The site on this DUF4267 domain-containing protein posed a mixed chemical problem. On a mostly helical surface, a tryptophan and a few aliphatic side chains lay among several arginines, a lysine and an aspartate. A binder had to cover the nonpolar groups while leaving the nearby charges either paired or in contact with water.

Target sequence: MEKEQARQLAETVAWGRIAIGVTALVAPTLPLRPWVGRDFAWQPRAKLLARSLGARDLALGIGVILALRHDGPVRGWVEGSGVADAGDCLSTLLAFGKLPKSGRWLVLLSAAGAAAAARIAAPAVD

The starting binder was a nanobody: QVQLQESGGGLVQAGGSLRLSCAASGNPISTYAMGWYRQAPGKEREFVAAIYWDGDTAYADSVKGRFTISRDNAKNTVYLQMNSLKPEDTAVYYCASDYNDYWGQGTQVTVSS

Residues are numbered sequentially along each chain, without an antibody numbering scheme. All structures and changes in binding were computed, and none was checked by experiment. Each design was built on and compared with the template, the best design up to that point.

## Design 1: D98T

Asp98 in the binder's CDR3 lay against target Ala27, Thr29 and Trp42, hydrogen bonding to both the backbone and side chain of Thr29. Threonine was strongly disfavored by the calculation, and no reliable binding pose emerged. Its shorter, neutral side chain probably could not reproduce the carboxylate's hydrogen bonds.

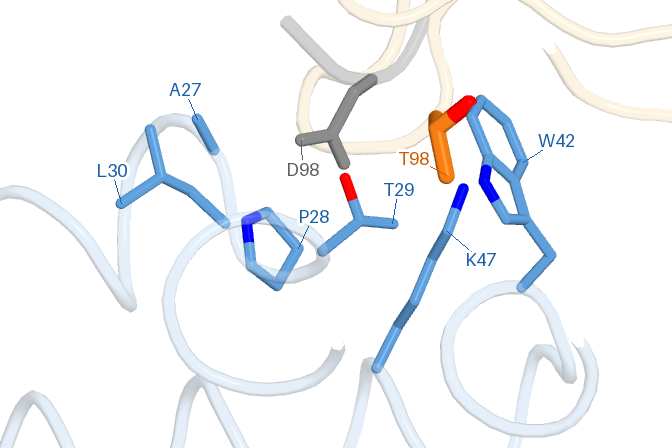
D98T laid onto the template's pose near target Ala27, Thr29 and Trp42, with the old side chain gray, the new one orange and target residues blue. Dashes in these pictures mark polar contacts in a single prediction; the text goes by what most predictions agree on, which may be fewer bonds.

## Design 2: T57E

Thr57 in CDR2 hydrogen bonded to target Arg38 through its own backbone. The glutamate design was a better predicted binder and became the template. That bond persisted, and binder Asp98 gained a salt bridge to target Lys47, while binder Tyr37 and Tyr52 lost packing against target Pro44 and Trp42, respectively. Glu57 made no new contact that would explain the gain.

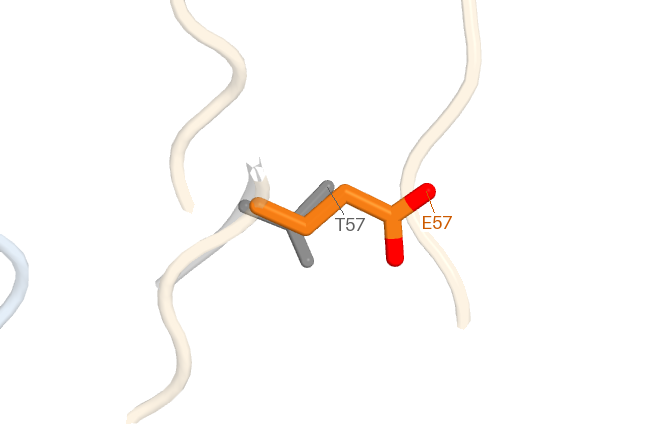
T57E, with no target residue near enough to be drawn.

## Design 3: A33S

Ala33 in CDR1 rested against target Trp42. The calculation favored serine, which was carried forward. Ser33 kept the contact, the packing lost in design 2 returned, and binder Glu44 paired with target Arg45. The binder gave up the Asp98 salt bridge and a backbone hydrogen bond from Asn100 to target Val26. Serine may have been small enough to fit beside the indole while subtly adjusting the pose.

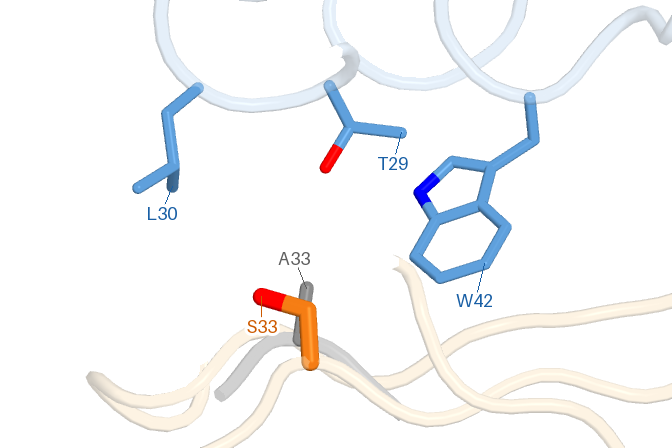
A33S beside target Thr29, Leu30 and Trp42.

## Design 4: A50V

Ala50 in CDR2 also touched target Trp42. Valine gave a poorer predicted binder. It still met the tryptophan, and binder Tyr52 and Asp98 gained contacts, but binder Tyr37 lost its hydrogen bond to the Trp42 backbone and its packing against target Pro44. The salt bridge to target Arg45 went too, suggesting that the branched side chain displaced the framework.

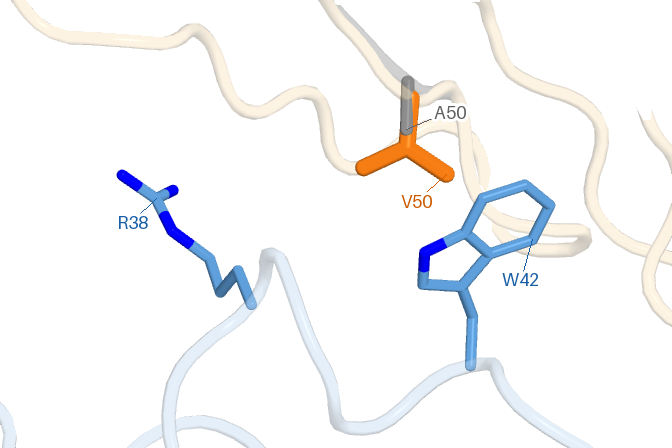
A50V near target Arg38 and Trp42, with the old binder laid onto the new pose.

## Design 5: E57L

Binder Glu57 reached target Arg38 only through a backbone hydrogen bond. Leucine was neither favored nor disfavored, so the template kept glutamate. The bond was unchanged, which suggested that negative charge had not been essential to the gain in design 2.

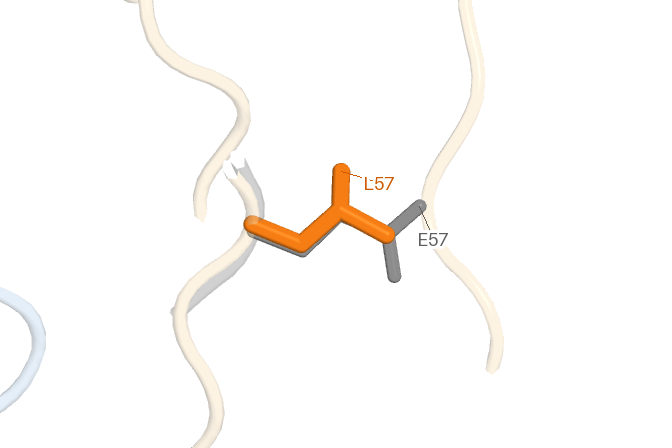
E57L, with no target residue within drawing range.

## Design 6: Y52Q

Tyr52 in CDR2 nestled among target Arg33, Arg38 and Trp42, hydrogen bonding to Trp42 and the Arg38 backbone. The glutamine design was a far poorer predicted binder and could not be placed with confidence. Glutamine can form hydrogen bonds, but it presumably lacked the reach and flat packing surface of the phenol ring.

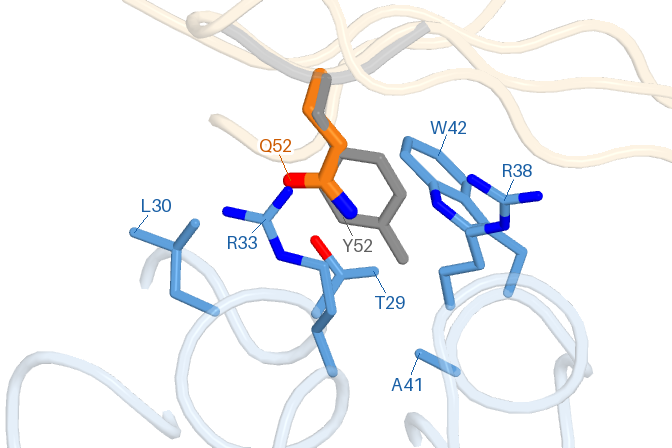
Y52Q laid onto the template's pose among target Arg33, Arg38 and Trp42.

## Design 7: Y52P+D56P+Y102I

Binder Tyr52 was replaced along with Asp56, which paired with target Arg33 and Arg38, and Tyr102 in CDR3, which grazed target Pro44. The calculation strongly disfavored the combination and gave no dependable pose. The prolines removed a ring and a charge and may have distorted CDR2, though the individual effects could not be separated.

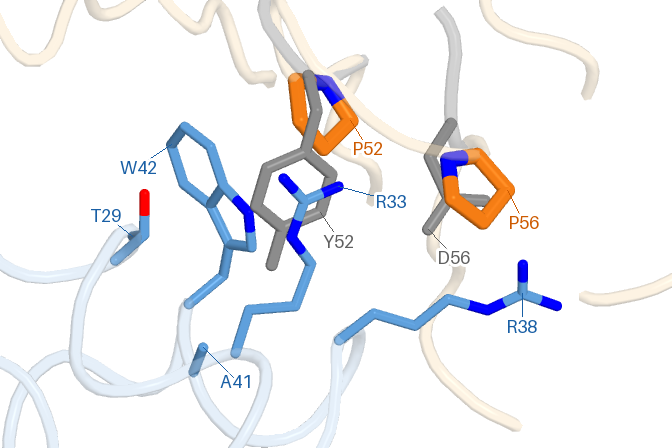
Y52P+D56P laid onto the template's pose near target Arg33, Arg38 and Trp42.

## Design 8: Y52W

This replacement enlarged the binder ring lying among target Arg33, Arg38 and Trp42. It was disfavored by the calculation. Trp52 kept the packing and hydrogen bonded to target Thr29, but the tyrosine's hydrogen bonds disappeared, as did backbone bonds from binder Glu57 and Tyr59 to target Arg38 and Asp39. Binder Asp61 also approached the like-charged Asp39. The larger ring probably shifted CDR2.

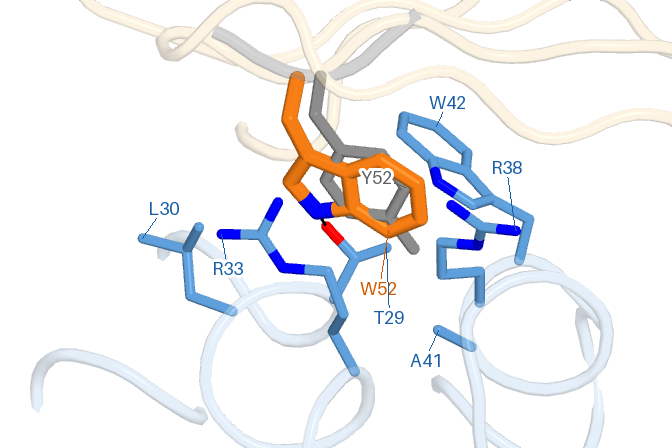
Y52W among target Thr29, Arg33, Arg38 and Trp42.

## Design 9: D56S+D98G+Y99I

Binder Asp56 paired with target Arg33 and Arg38, Asp98 hydrogen bonded to target Thr29, and Tyr99 leaned on target Val26. Replacing all three produced a far poorer predicted binder with no trustworthy pose. Losing two carboxylates was a plausible cause, consistent with design 1, but neither was isolated here.

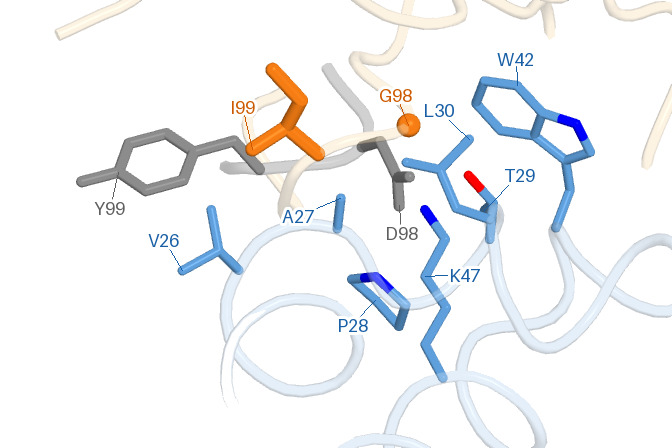
D98G+Y99I near target Val26, Ala27, Thr29 and Lys47.

## Design 10: S33N+D54Y+D98I

In the template, Ser33 touched target Trp42, Asp54 paired with target Arg33, and Asp98 held target Thr29. These replacements were heavily disfavored, leaving the modelled pose uncertain. Isoleucine's side chain cannot hydrogen bond, although the lost salt bridge or crowding by asparagine could also have contributed.

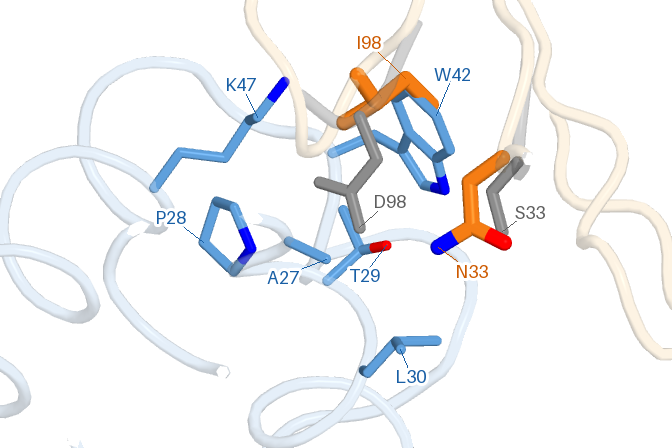
S33N+D98I laid onto the template's pose near target Thr29, Trp42 and Lys47.

## Design 11: M34I+W53Y+E57L

Met34 in CDR1 only brushed target Trp42, Trp53 in CDR2 by now barely reached target Leu30 and Arg33, and binder Glu57 made its backbone bond to target Arg38. The calculation favored the set, and all three entered the template. Tyr53 settled against target Leu30, while Ile34 and Leu57 made only marginal contact. Binder Tyr52 added packing against target Thr29 and Leu30, and binder Asp98 against target Pro28. A smaller ring may have let CDR2 sit closer, but only E57L had been tried alone, without effect.

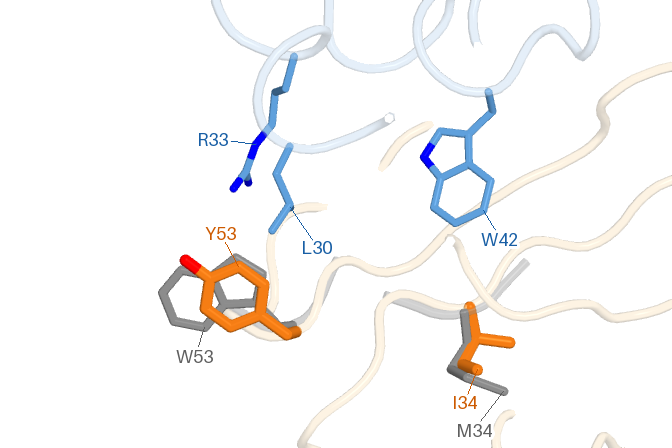
M34I+W53Y beside target Leu30, Arg33 and Trp42.

## Design 12: Y99L

Tyr99 in CDR3 covered target Leu25 and Val26, and its backbone hydrogen bonded to target Arg51. Predicted binding was about the same with leucine, and the template stood. Leu99 kept only the Val26 contact, while binder Asp98 regained its salt bridge to target Lys47, perhaps offsetting the losses.

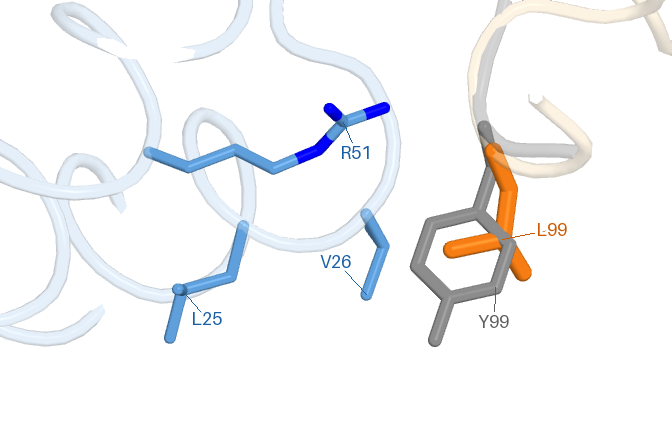
Y99L beside target Leu25, Val26 and Arg51.

## Design 13: Y52F+Y59K+Y99D

Three binder tyrosines were replaced: Tyr52, hydrogen bonded to target Arg38 and Trp42; Tyr59, whose backbone bonded to target Asp39; and Tyr99, over target Leu25 and Val26. The result was a much poorer predicted binder without a credible pose. The missing hydroxyl at position 52 or a charge beside nonpolar residues might have been responsible, and the lysine could not be excluded.

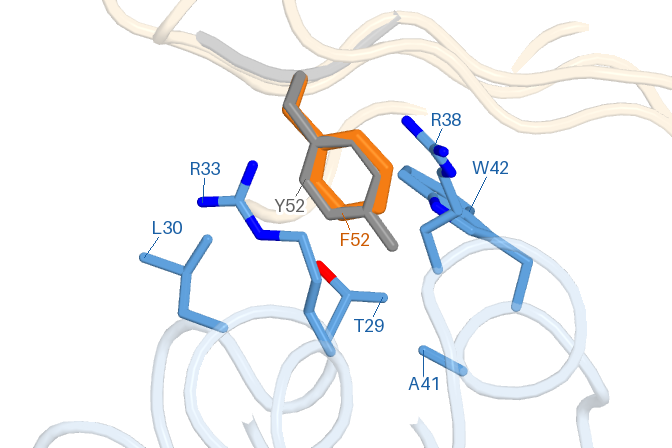
Y52F laid onto the template's pose among target Arg33, Arg38 and Trp42.

## Design 14: Y52W+Y53F+D56W

Within CDR2, Tyr52 bonded to target Arg38 and Trp42, Tyr53 touched target Leu30, and Asp56 paired with target Arg33 and Arg38. This combination was disfavored by the calculation. Trp52 packed broadly and kept the bond to the Arg38 backbone but not to Trp42, and Phe53 still met Leu30. Trp56 lay against Arg38 without either salt bridge. Added aromatic surface apparently did not repay the lost polar contacts.

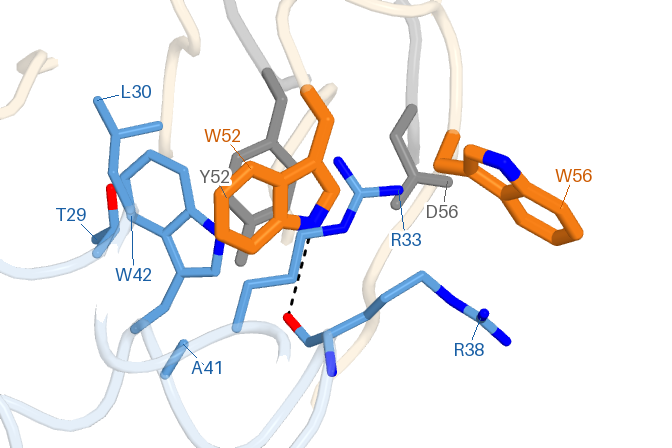
Y52W+D56W among target Arg33, Arg38, Ala41 and Trp42.

## Design 15: P28T+Y99L+N100L

The binder's Pro28 in CDR1 and Asn100 in CDR3 had no persistent target contact, while its Tyr99 met target Leu25, Val26 and Arg51. Together the replacements made a better predicted binder, which became the template. Leu99 and Leu100 both lay against target Val26, and Leu100 formed a backbone-to-backbone hydrogen bond with it. Binder Asp98 gained contacts with target Trp42 and Lys47, binder Phe47 and Tyr52 lost some packing, and Thr28 stayed unengaged. Fuller burial of Val26 was a plausible reason, though neither N100L nor P28T was tried alone.

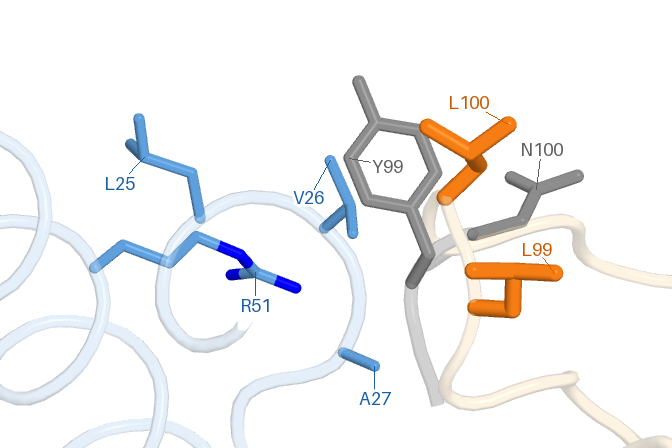
Y99L+N100L near target Leu25, Val26, Ala27 and Arg51.

## Design 16: G35E+A58G+Y59T

Gly35 in CDR1 skimmed target Trp42, while in CDR2 Ala58 packed against target Asp39 and the Tyr59 backbone hydrogen bonded to it. The calculation strongly disfavored this design and found no convincing pose. A glutamate crowded beside the indole, or a loosened CDR2, could have accounted for it.

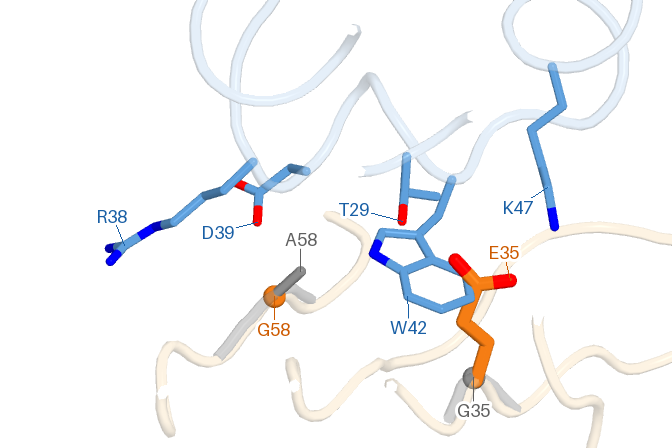
G35E+A58G laid onto the template's pose near target Arg38, Asp39 and Trp42.

## Design 17: L100M

Binder Leu100 held target Val26 by packing and a backbone hydrogen bond. Methionine made a poorer predicted binder. Both interactions remained, so the contacts did not explain the difference, although the more flexible side chain may have fitted less snugly.

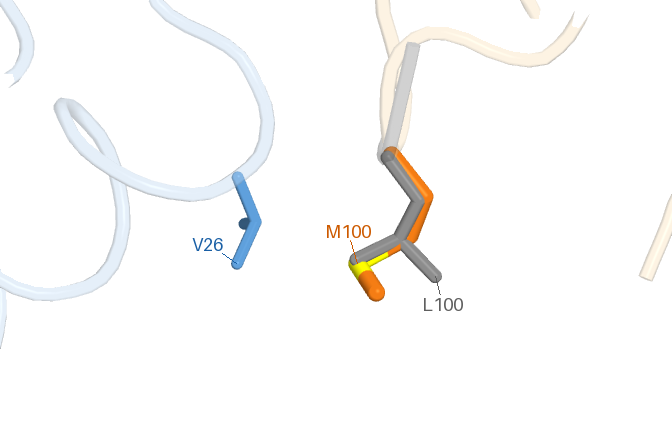
L100M beside target Val26.

## Design 18: S33W

Binder Ser33 sat directly against target Trp42. Tryptophan was sharply disfavored by the calculation, and no reliable complex was modelled. A space that accepted alanine and serine was probably too tight for an indole.

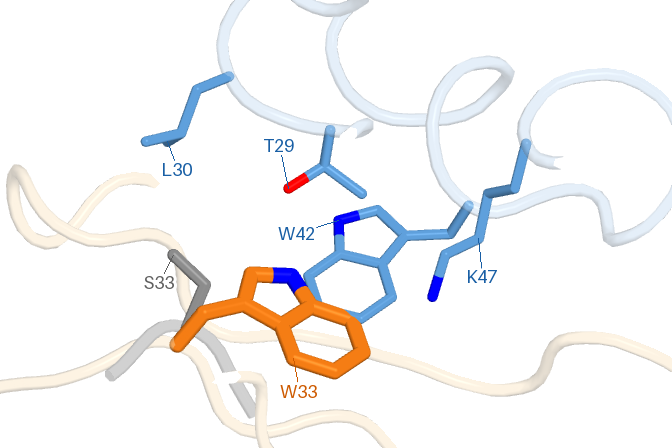
S33W laid onto the template's pose near target Thr29, Leu30 and Trp42.

## What the predictions favored

Design 15 was the best overall, a far better predicted binder than the start, with a confidently modelled interface. It carried P28T+A33S+M34I+W53Y+T57L+Y99L+N100L.

Final sequence: QVQLQESGGGLVQAGGSLRLSCAASGNTISTYSIGWYRQAPGKEREFVAAIYYDGDLAYADSVKGRFTISRDNAKNTVYLQMNSLKPEDTAVYYCASDLLDYWGQGTQVTVSS

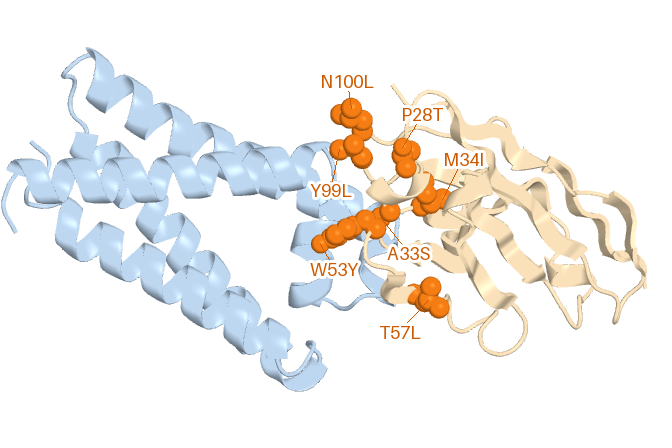
The whole final complex, with the target pale blue, the binder pale orange and side chains that differ from the start as orange spheres.

The predictions favored enclosing target Trp42 with the binder's aromatic Tyr37, Phe47 and Tyr52 and with small side chains, serine at 33 and alanine at 50. Tyr52 supplied both packing and hydrogen bonds, and Asp98 gripped target Thr29. Every design that replaced either one was disfavored.

Around this core, the modelled interface met the target's basic residues with carboxylates: binder Asp54 and Asp56 at target Arg33, Asp56 also at Arg38, binder Asp98 and Asp101 at target Lys47, Asp101 also at Arg51, and binder Glu44 at target Arg45. Of these, only Asp98 was replaced alone. The favored combinations covered target Leu30 with tyrosine at binder position 53, and target Val26 with leucines at 99 and 100. Position 99 accepted tyrosine about equally, and position 57, which bonded through its backbone, took glutamate or leucine.

The calculations argued against a bulky side chain at binder position 33, valine at 50, methionine at 100, and exchanging Tyr52 or Asp98. Less certainly, because the evidence came from combined replacements, they also argued against removing the CDR2 aspartates, putting proline in that loop, or placing a charge at 35 or 99.